The starting design is a 63-residue minibinder that lays two helices across a patch of loops and helices on its target, 2-amino-4-hydroxy-6-hydroxymethyldihydropteridine pyrophosphokinase from Bacteroidales. All structures and effects on binding described here are computed, not measured.

Target: MIPEPQPVRVYLILGSNMGNRRRNLSTAVSLLVTQLAPWLFSDVRESEVLETEPWGMAPGSEPFLNQAISFETTVPPEPLLEVCKWVEQKLGRIAHEPEYDSEGRRIYRPRTIDIDIVLYGDRHVDTPALKIPHPQIEERDYAKRLLKQILY

Starting design: QSEEVKRLMKELRRIFIKITQVWERMEASKDPEEKKRDQAELDALVKEWRKVREKFEEALAAQ

Computed backbone of the complex, before any changes:
């Protein structure tokens, strides 16, 4: 008999800098909950929403709204990443084909939603597709602030 | 609650357990060739999971 997997508390950070940013965040959370429902073993905890300046983006880009969430799940890291990517694609179906300005430089488009897996319990994941803890957490003061609001 | 939904749910849980076992083995290993084989097994399990999840969602929609 195969033993039951134990739920693990995972932490995500969501960001949006295109369109109705607050609605994008709430829609992303709703889609995540719907997709994960059979394997969701807690309420979803949500941080407050925090605005940050875009870094590395084209001039005139809208600031990001960011939010951390956490929940307990039995979904392993790679399938969880697939669900996160599915939610990103669902919300950001606008094609990201290369675009160029009149000087031939690449234009980078805003993102409807970005979803990062930041922590997966106390585990360390280091595969080509996925690194947890997320490597940029140390570089992002806002991420530490948001995570602190929902840590157990 | 169809028997198909129950069967697919059990299959998804089986795949999750296997993925977790492969991942734990891969993290404990210090041998790059073992990690390569484990990564390939993990990739195959994720593809299997994706197919079963699609069937599960279709079965739920059909209820």
């Amino acid at each position: 008999m195969i033993p039951e997997p134990q739920p693990v508390r995972v932490y995500l950070i969501l960001g949006s800098n295109m369109g109705n940013r607050r609605r994008n965040l709430s829609t992303a959370v709703s889609l995540l909950v719907t997709q994960l429902a059979p394997w969701l073993f807690s309420d979803v905890r949500e941080s407050e929403v925090l605005e940050t300046e875009p870094w590395g983006m084209a001039p005139g880009s809208e600031p990001f709204l960011n939010q951390a969430i956490s929940f307990e799940t039995t979904v392993p890291p790679e399938p969880l990443l697939e669900v996160c990517k599915w939610v990103e694609q669902k919300l950001g179906r606008i094609a990201h084909e290369p675009e160029y300005d009149s000087e031939g430089r690449r234009i980078y488009r805003p993102r409807t939603i970005d979803i990062d897996i930041v922590l997966y319990g106390d585990r360390h994941v280091d595969t080509p597709a996925l690194k947890i803890p997320h490597p940029q957490i140390e570089e992002r003061d806002y991420a530490k602030r948001l995570l602190k609001q929902i840590l157990y | 609650q169809s028997e198909e939904v129950k069967r697919l749910m059990k299959e998804l849980r089986r795949i999750f357990i296997k993925i977790t076992q492969v991942w734990e083995r891969m993290e404990a290993s210090k041998d790059p060739e073992e990690k390569k084989r484990d990564q390939a097994e993990l990739d195959a399990l994720v593809k299997e999971w994706r197919k079963v999840r699609e069937k599960f969602e279709e079965a739920l929609a059909a209820q």

On binder helix 1, Phe16 rests against the target's Trp39, Val75, Pro76 and Pro79, while Met9 and Leu12 cover its Pro38 and Trp39. Helix 2 runs along the target helix bearing Glu78, Glu82 and Val83. Each step mutates the incumbent, the best design so far.

The first step is Leu42Met, at a helix 2 leucine touching the target's Glu78. Predicted binding is essentially unchanged, and the incumbent stays. Methionine meets the same glutamate, apparently offering nothing new.

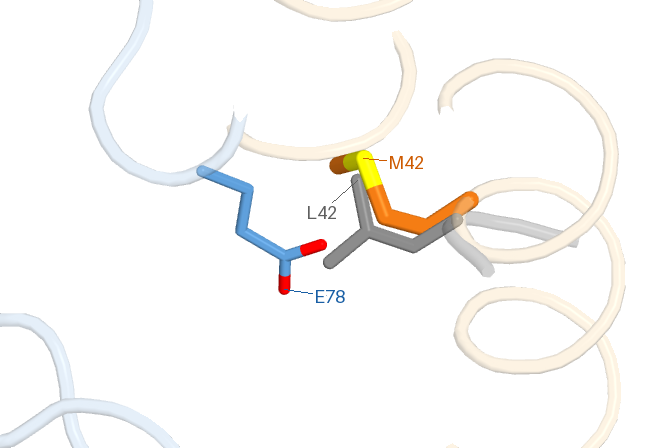
Leu42Met beside target Glu78, with the old side chain gray, the new one orange and target residues blue. The close-ups each come from a single predicted structure, whose polar contacts are dashed; the text goes by what most predictions agree on, which may be fewer bonds.

Leu12Lys+Arg13Ala alters helix 1, where leucine touches the target's Trp39 and arginine forms a salt bridge with its Glu4. The variant is a poorer predicted binder and cannot be placed reliably. Putting charge at a hydrophobic contact or losing the bridge could be responsible.

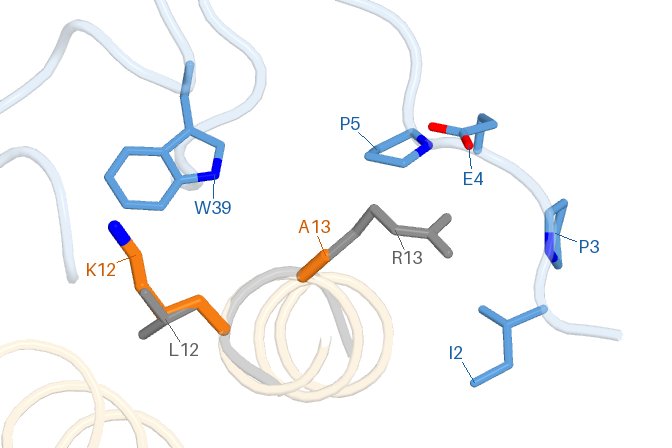
Leu12Lys+Arg13Ala, overlaid on the earlier pose, near target Glu4 and Trp39.

Ile19His+Trp49Tyr changes both helices: isoleucine lies against the target's Pro76 and Pro79, tryptophan against its Pro79, Glu82 and Val83. The pair is predicted to stabilize the complex greatly and becomes the incumbent. His19 keeps both prolines and hydrogen-bonds to target Glu78, while Tyr49 gives up Val83. A donor beside that carboxylate plausibly helps, though neither mutation is tested alone.

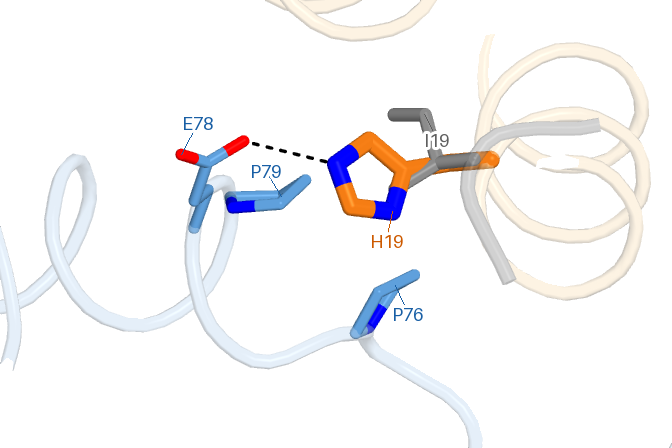
Ile19His with target Pro76, Glu78 and Pro79.

Next comes Tyr49Ile+Glu57Gln on helix 2, where tyrosine contacts the target's Pro79 and Glu82, and glutamate its Trp86. The result is a far poorer predicted binder. Gln57 keeps Trp86 and hydrogen-bonds to target Gln35, but Ile49 reaches only Pro79. The missing ring is a likely, though unisolated, cause.

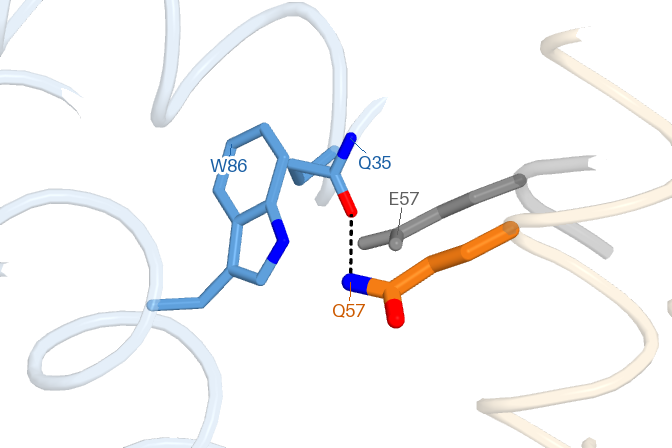
Glu57Gln with target Gln35 and Trp86.

Arg13Tyr replaces only the arginine paired with the target's Glu4. It is predicted to destabilize the complex severely. No dependable pose emerges, but both neutral replacements tried here accompany losses, suggesting that the positive charge matters.

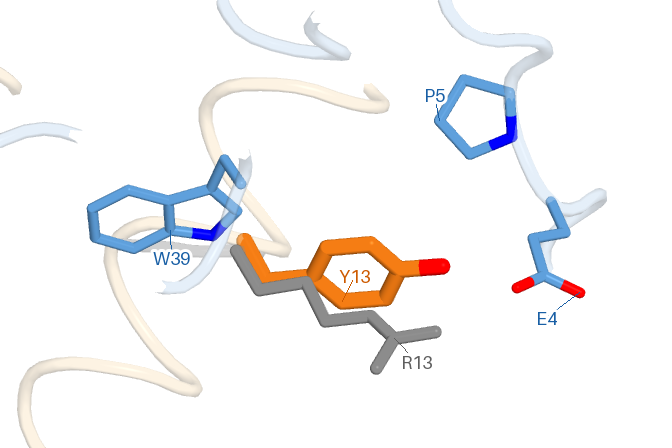
Arg13Tyr near target Glu4, Pro5 and Trp39.

Trp23Tyr shrinks a helix 1 ring that leans on the target's Arg123 and Val125. This gives a better predicted binder and is carried forward. Tyrosine retains Arg123 and hydrogen-bonds to the backbone of target His124, so its hydroxyl may suit this loop's polar edge.

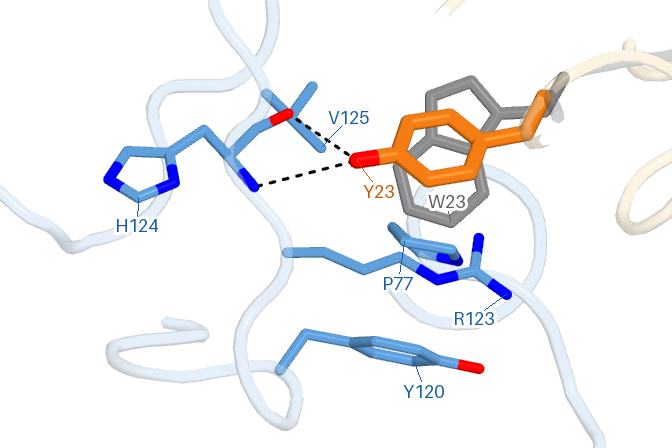
Trp23Tyr with target Arg123, His124 and Val125.

Val46Leu lengthens a helix 2 side chain touching the target's Glu78. The mutation is predicted to destabilize the complex. Leucine additionally reaches target Pro79, while binder Arg13 loses a hydrogen bond to the backbone of target Ile2. These contacts do not clearly explain the decline.

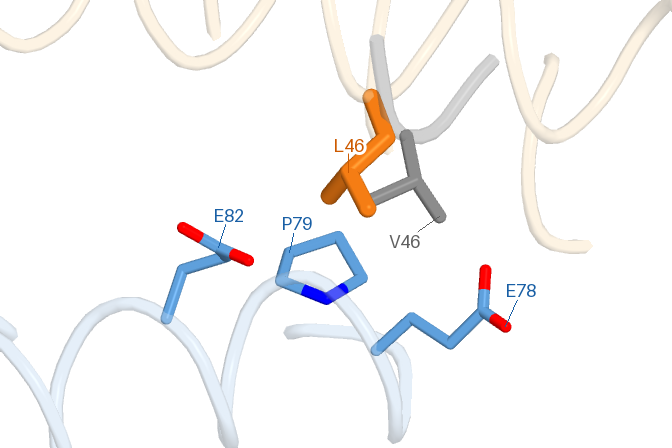
Val46Leu with target Glu78, Pro79 and Glu82.

In Tyr23Phe+Arg50Lys, the old tyrosine engages the target's Arg123 and His124, and the helix 2 arginine pairs with its Glu82. The variant is a poorer predicted binder. Lys50 preserves the salt bridge, whereas Phe23 trades its partners for target Val125. That points tentatively to the lost hydroxyl.

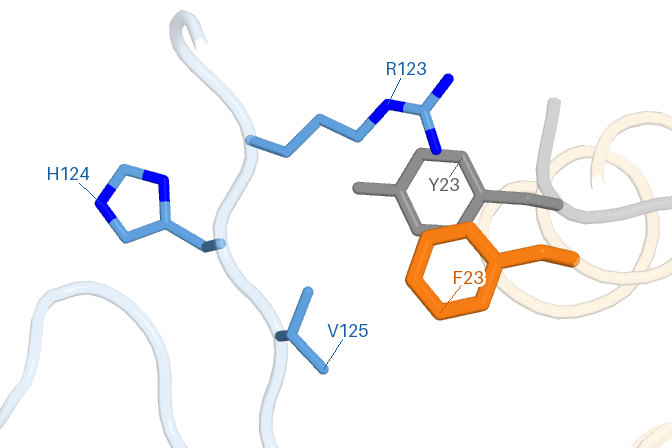
Tyr23Phe with target Arg123, His124 and Val125.

His19Tyr+Tyr23Trp enlarges the residues hydrogen-bonded to the target's Glu78 and His124, respectively. Predicted binding stays about level, so the incumbent remains. Tyr19 keeps the Glu78 bond and packs more broadly, while Trp23 forgoes His124 and spreads over target Pro77, Tyr120, Arg123 and Val125. Gains and losses may cancel.

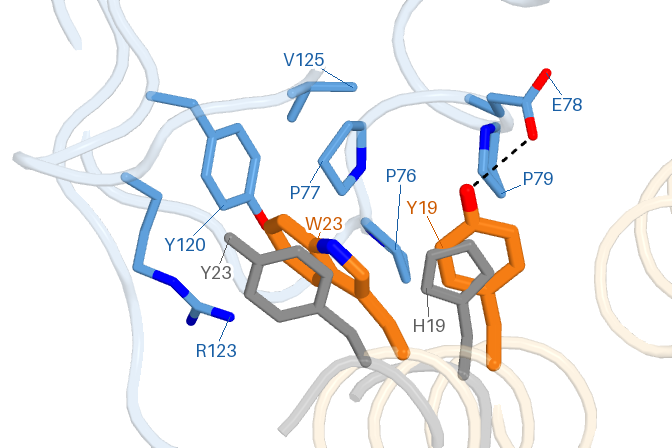
His19Tyr+Tyr23Trp with target Pro76, Glu78, Tyr120 and Arg123.

Ile17Leu+Thr20Trp acts on helix 1, where isoleucine contacts the target's Ile2 and Pro5, and threonine grazes its Pro76 and Arg123. Together they are predicted to destabilize the complex. Both new residues rest only on Pro5, so the added bulk perhaps fails to compensate for releasing Ile2.

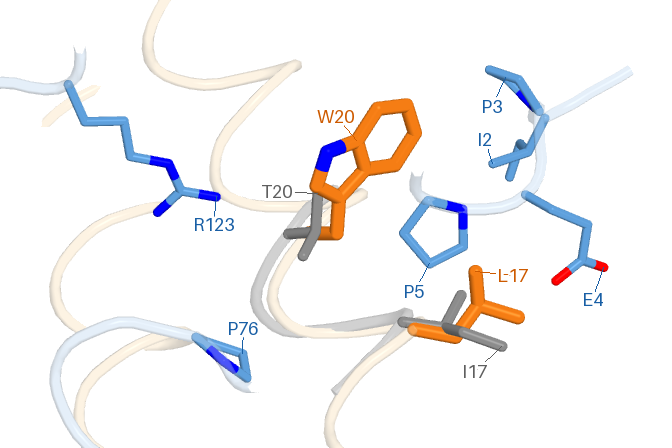
Ile17Leu+Thr20Trp with target Ile2, Pro5, Pro76 and Arg123.

Arg53Phe replaces a helix 2 arginine that hydrogen-bonds to the side chain and backbone of the target's Gln35. It yields a far poorer predicted binder. The ring settles against target Val83 and Trp86, but in this background that packing apparently cannot repay the lost bonds.

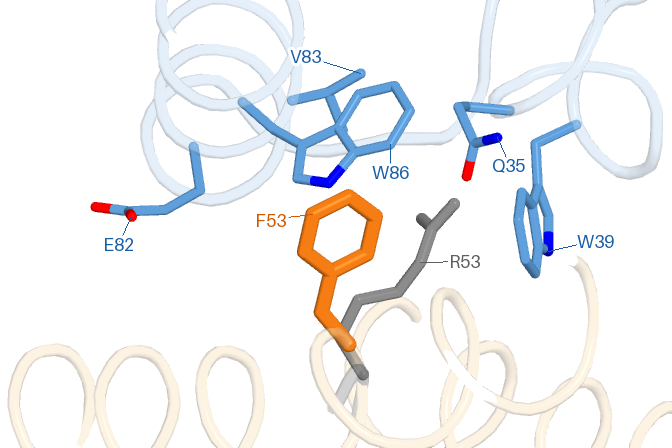
Arg53Phe with target Gln35, Val83 and Trp86.

Thr20Tyr+Tyr23Phe changes the threonine skimming the target's Pro76 and Arg123 and the tyrosine bonded to its His124. The combination is predicted to destabilize the complex. Tyr20 packs widely and hydrogen-bonds to target Tyr120 and the Thr74 backbone, while Phe23 again shifts to Val125. The lost hydroxyl at 23, or crowding at 20, may outweigh these additions.

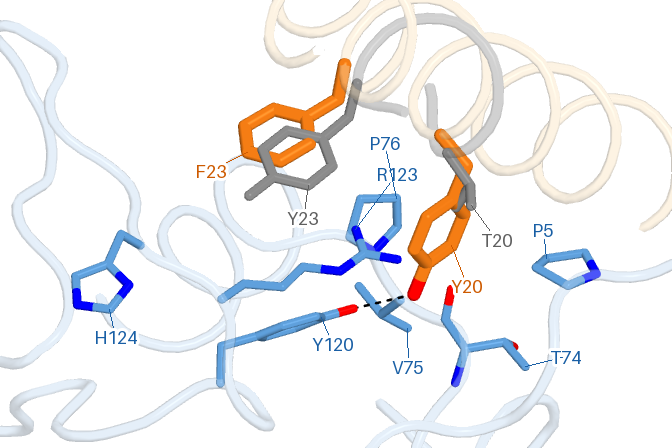
Thr20Tyr+Tyr23Phe with target Thr74, Tyr120, Arg123 and His124.

Tyr23Gln+Arg53Ser puts smaller polar residues in place of those bonded to the target's His124 and Gln35. This is a much poorer predicted binder, with no trustworthy placement. Removing an anchor from each helix may be the cause.

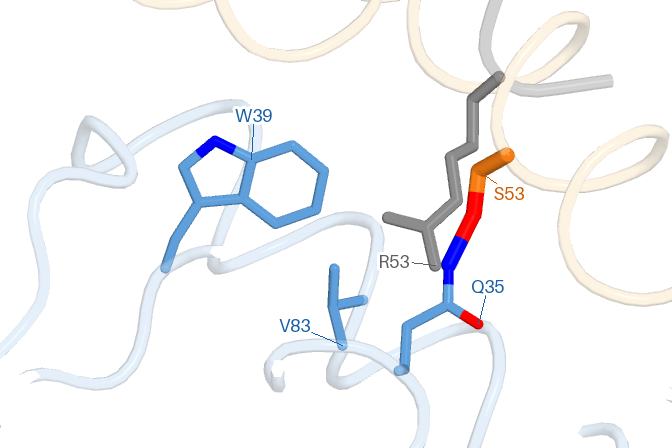
Arg53Ser near target Gln35, Trp39 and Val83.

Arg53Phe+Glu57Asp changes the arginine bonded to the target's Gln35 and a glutamate that now just brushes it. The pair is predicted to destabilize the complex strongly. Both new residues contact target Trp86, Asp57 with a hydrogen bond, which seemingly does not make up for leaving Gln35.

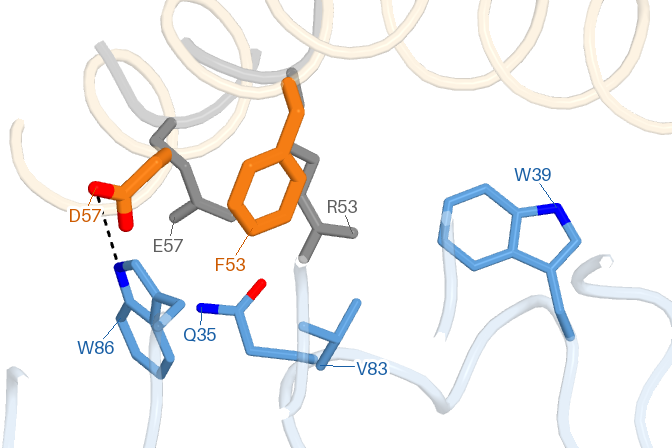
Arg53Phe+Glu57Asp with target Gln35 and Trp86.

Tyr49Phe+Arg53Phe changes the same Gln35-bonded arginine along with the tyrosine lying on the target's Pro79 and Glu82. The variant is a far better predicted binder and becomes the incumbent. Phe49 adds target Val83, and Phe53 contacts Gln35, Val83 and Trp86. Only the hydroxyl at 49 separates this design from Arg53Phe alone, so its removal probably lets both rings cluster around Val83. Tyr49Phe by itself remains untested.

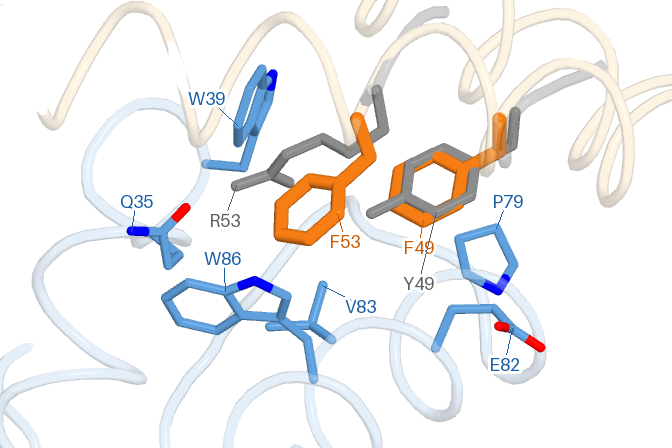
Tyr49Phe+Arg53Phe with target Gln35, Pro79, Val83 and Trp86.

Phe53Trp enlarges the ring among the target's Gln35, Val83 and Trp86. It is predicted to destabilize the complex sharply. Tryptophan keeps those partners and reaches target Trp39, which binder Met9 no longer touches. The larger ring may disturb neighboring packing.

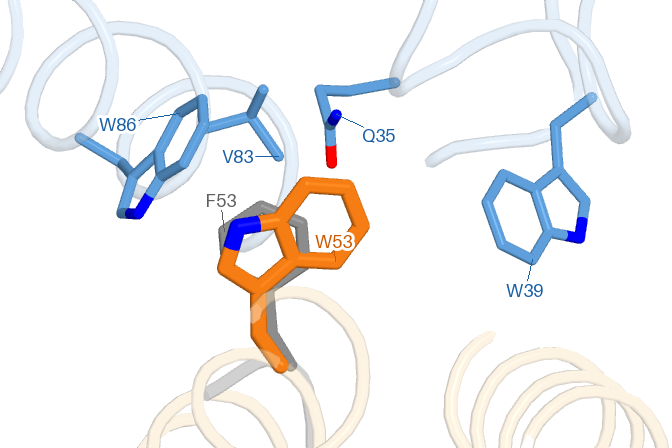
Phe53Trp with target Gln35, Trp39, Val83 and Trp86.

Thr20Phe+Arg50Asn replaces the threonine now resting on the target's Pro5 and the arginine paired with its Glu82. The outcome is a far poorer predicted binder whose pose is uncertain. Asparagine cannot form the salt bridge, and a ring at 20 may fit badly, but the effects cannot be separated.

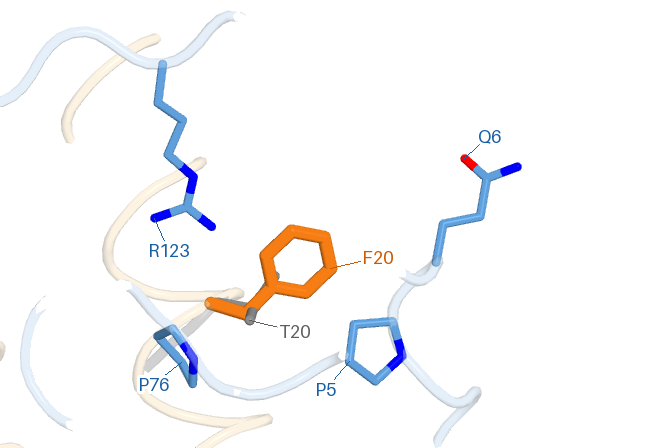
Thr20Phe, overlaid on the earlier pose, near target Pro5, Pro76 and Arg123.

The best design overall carries Ile19His+Trp23Tyr+Trp49Phe+Arg53Phe. It is a far better predicted binder than the start, with a confidently modelled interface.

Final design: QSEEVKRLMKELRRIFIKHTQVYERMEASKDPEEKKRDQAELDALVKEFRKVFEKFEEALAAQ

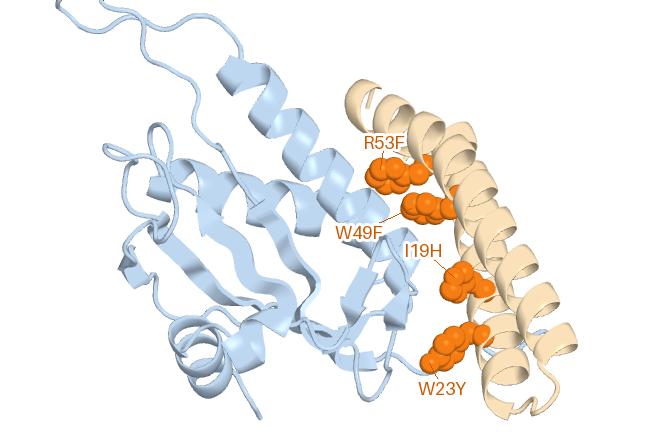
The final complex, with the target pale blue, the binder pale orange and side chains that differ from the start as orange spheres.

For this target, the predictions favor a hydrophobic center with polar contacts around it. Binder Met9, Leu12, Phe16 and Phe56 gather on the target's Trp39, while phenylalanines at 49 and 53 share its Val83. Positive side chains at binder positions 13 and 50 meet target Glu4 and Glu82, and a ring bearing a hydrogen-bond donor at 19 suits Glu78. Tyrosine is favored at 23, beside target Arg123, although its His124 bond is not evident in the final model.

The predictions disfavor tyrosine at 13, leucine at 46, tryptophan at 53, and Phe53 alongside Tyr49. Large rings at 20 and phenylalanine at 23 also fare poorly, though they are tried only with other mutations. Extra contacts alone do not ensure better predicted binding, and positions 49 and 53 are best chosen together.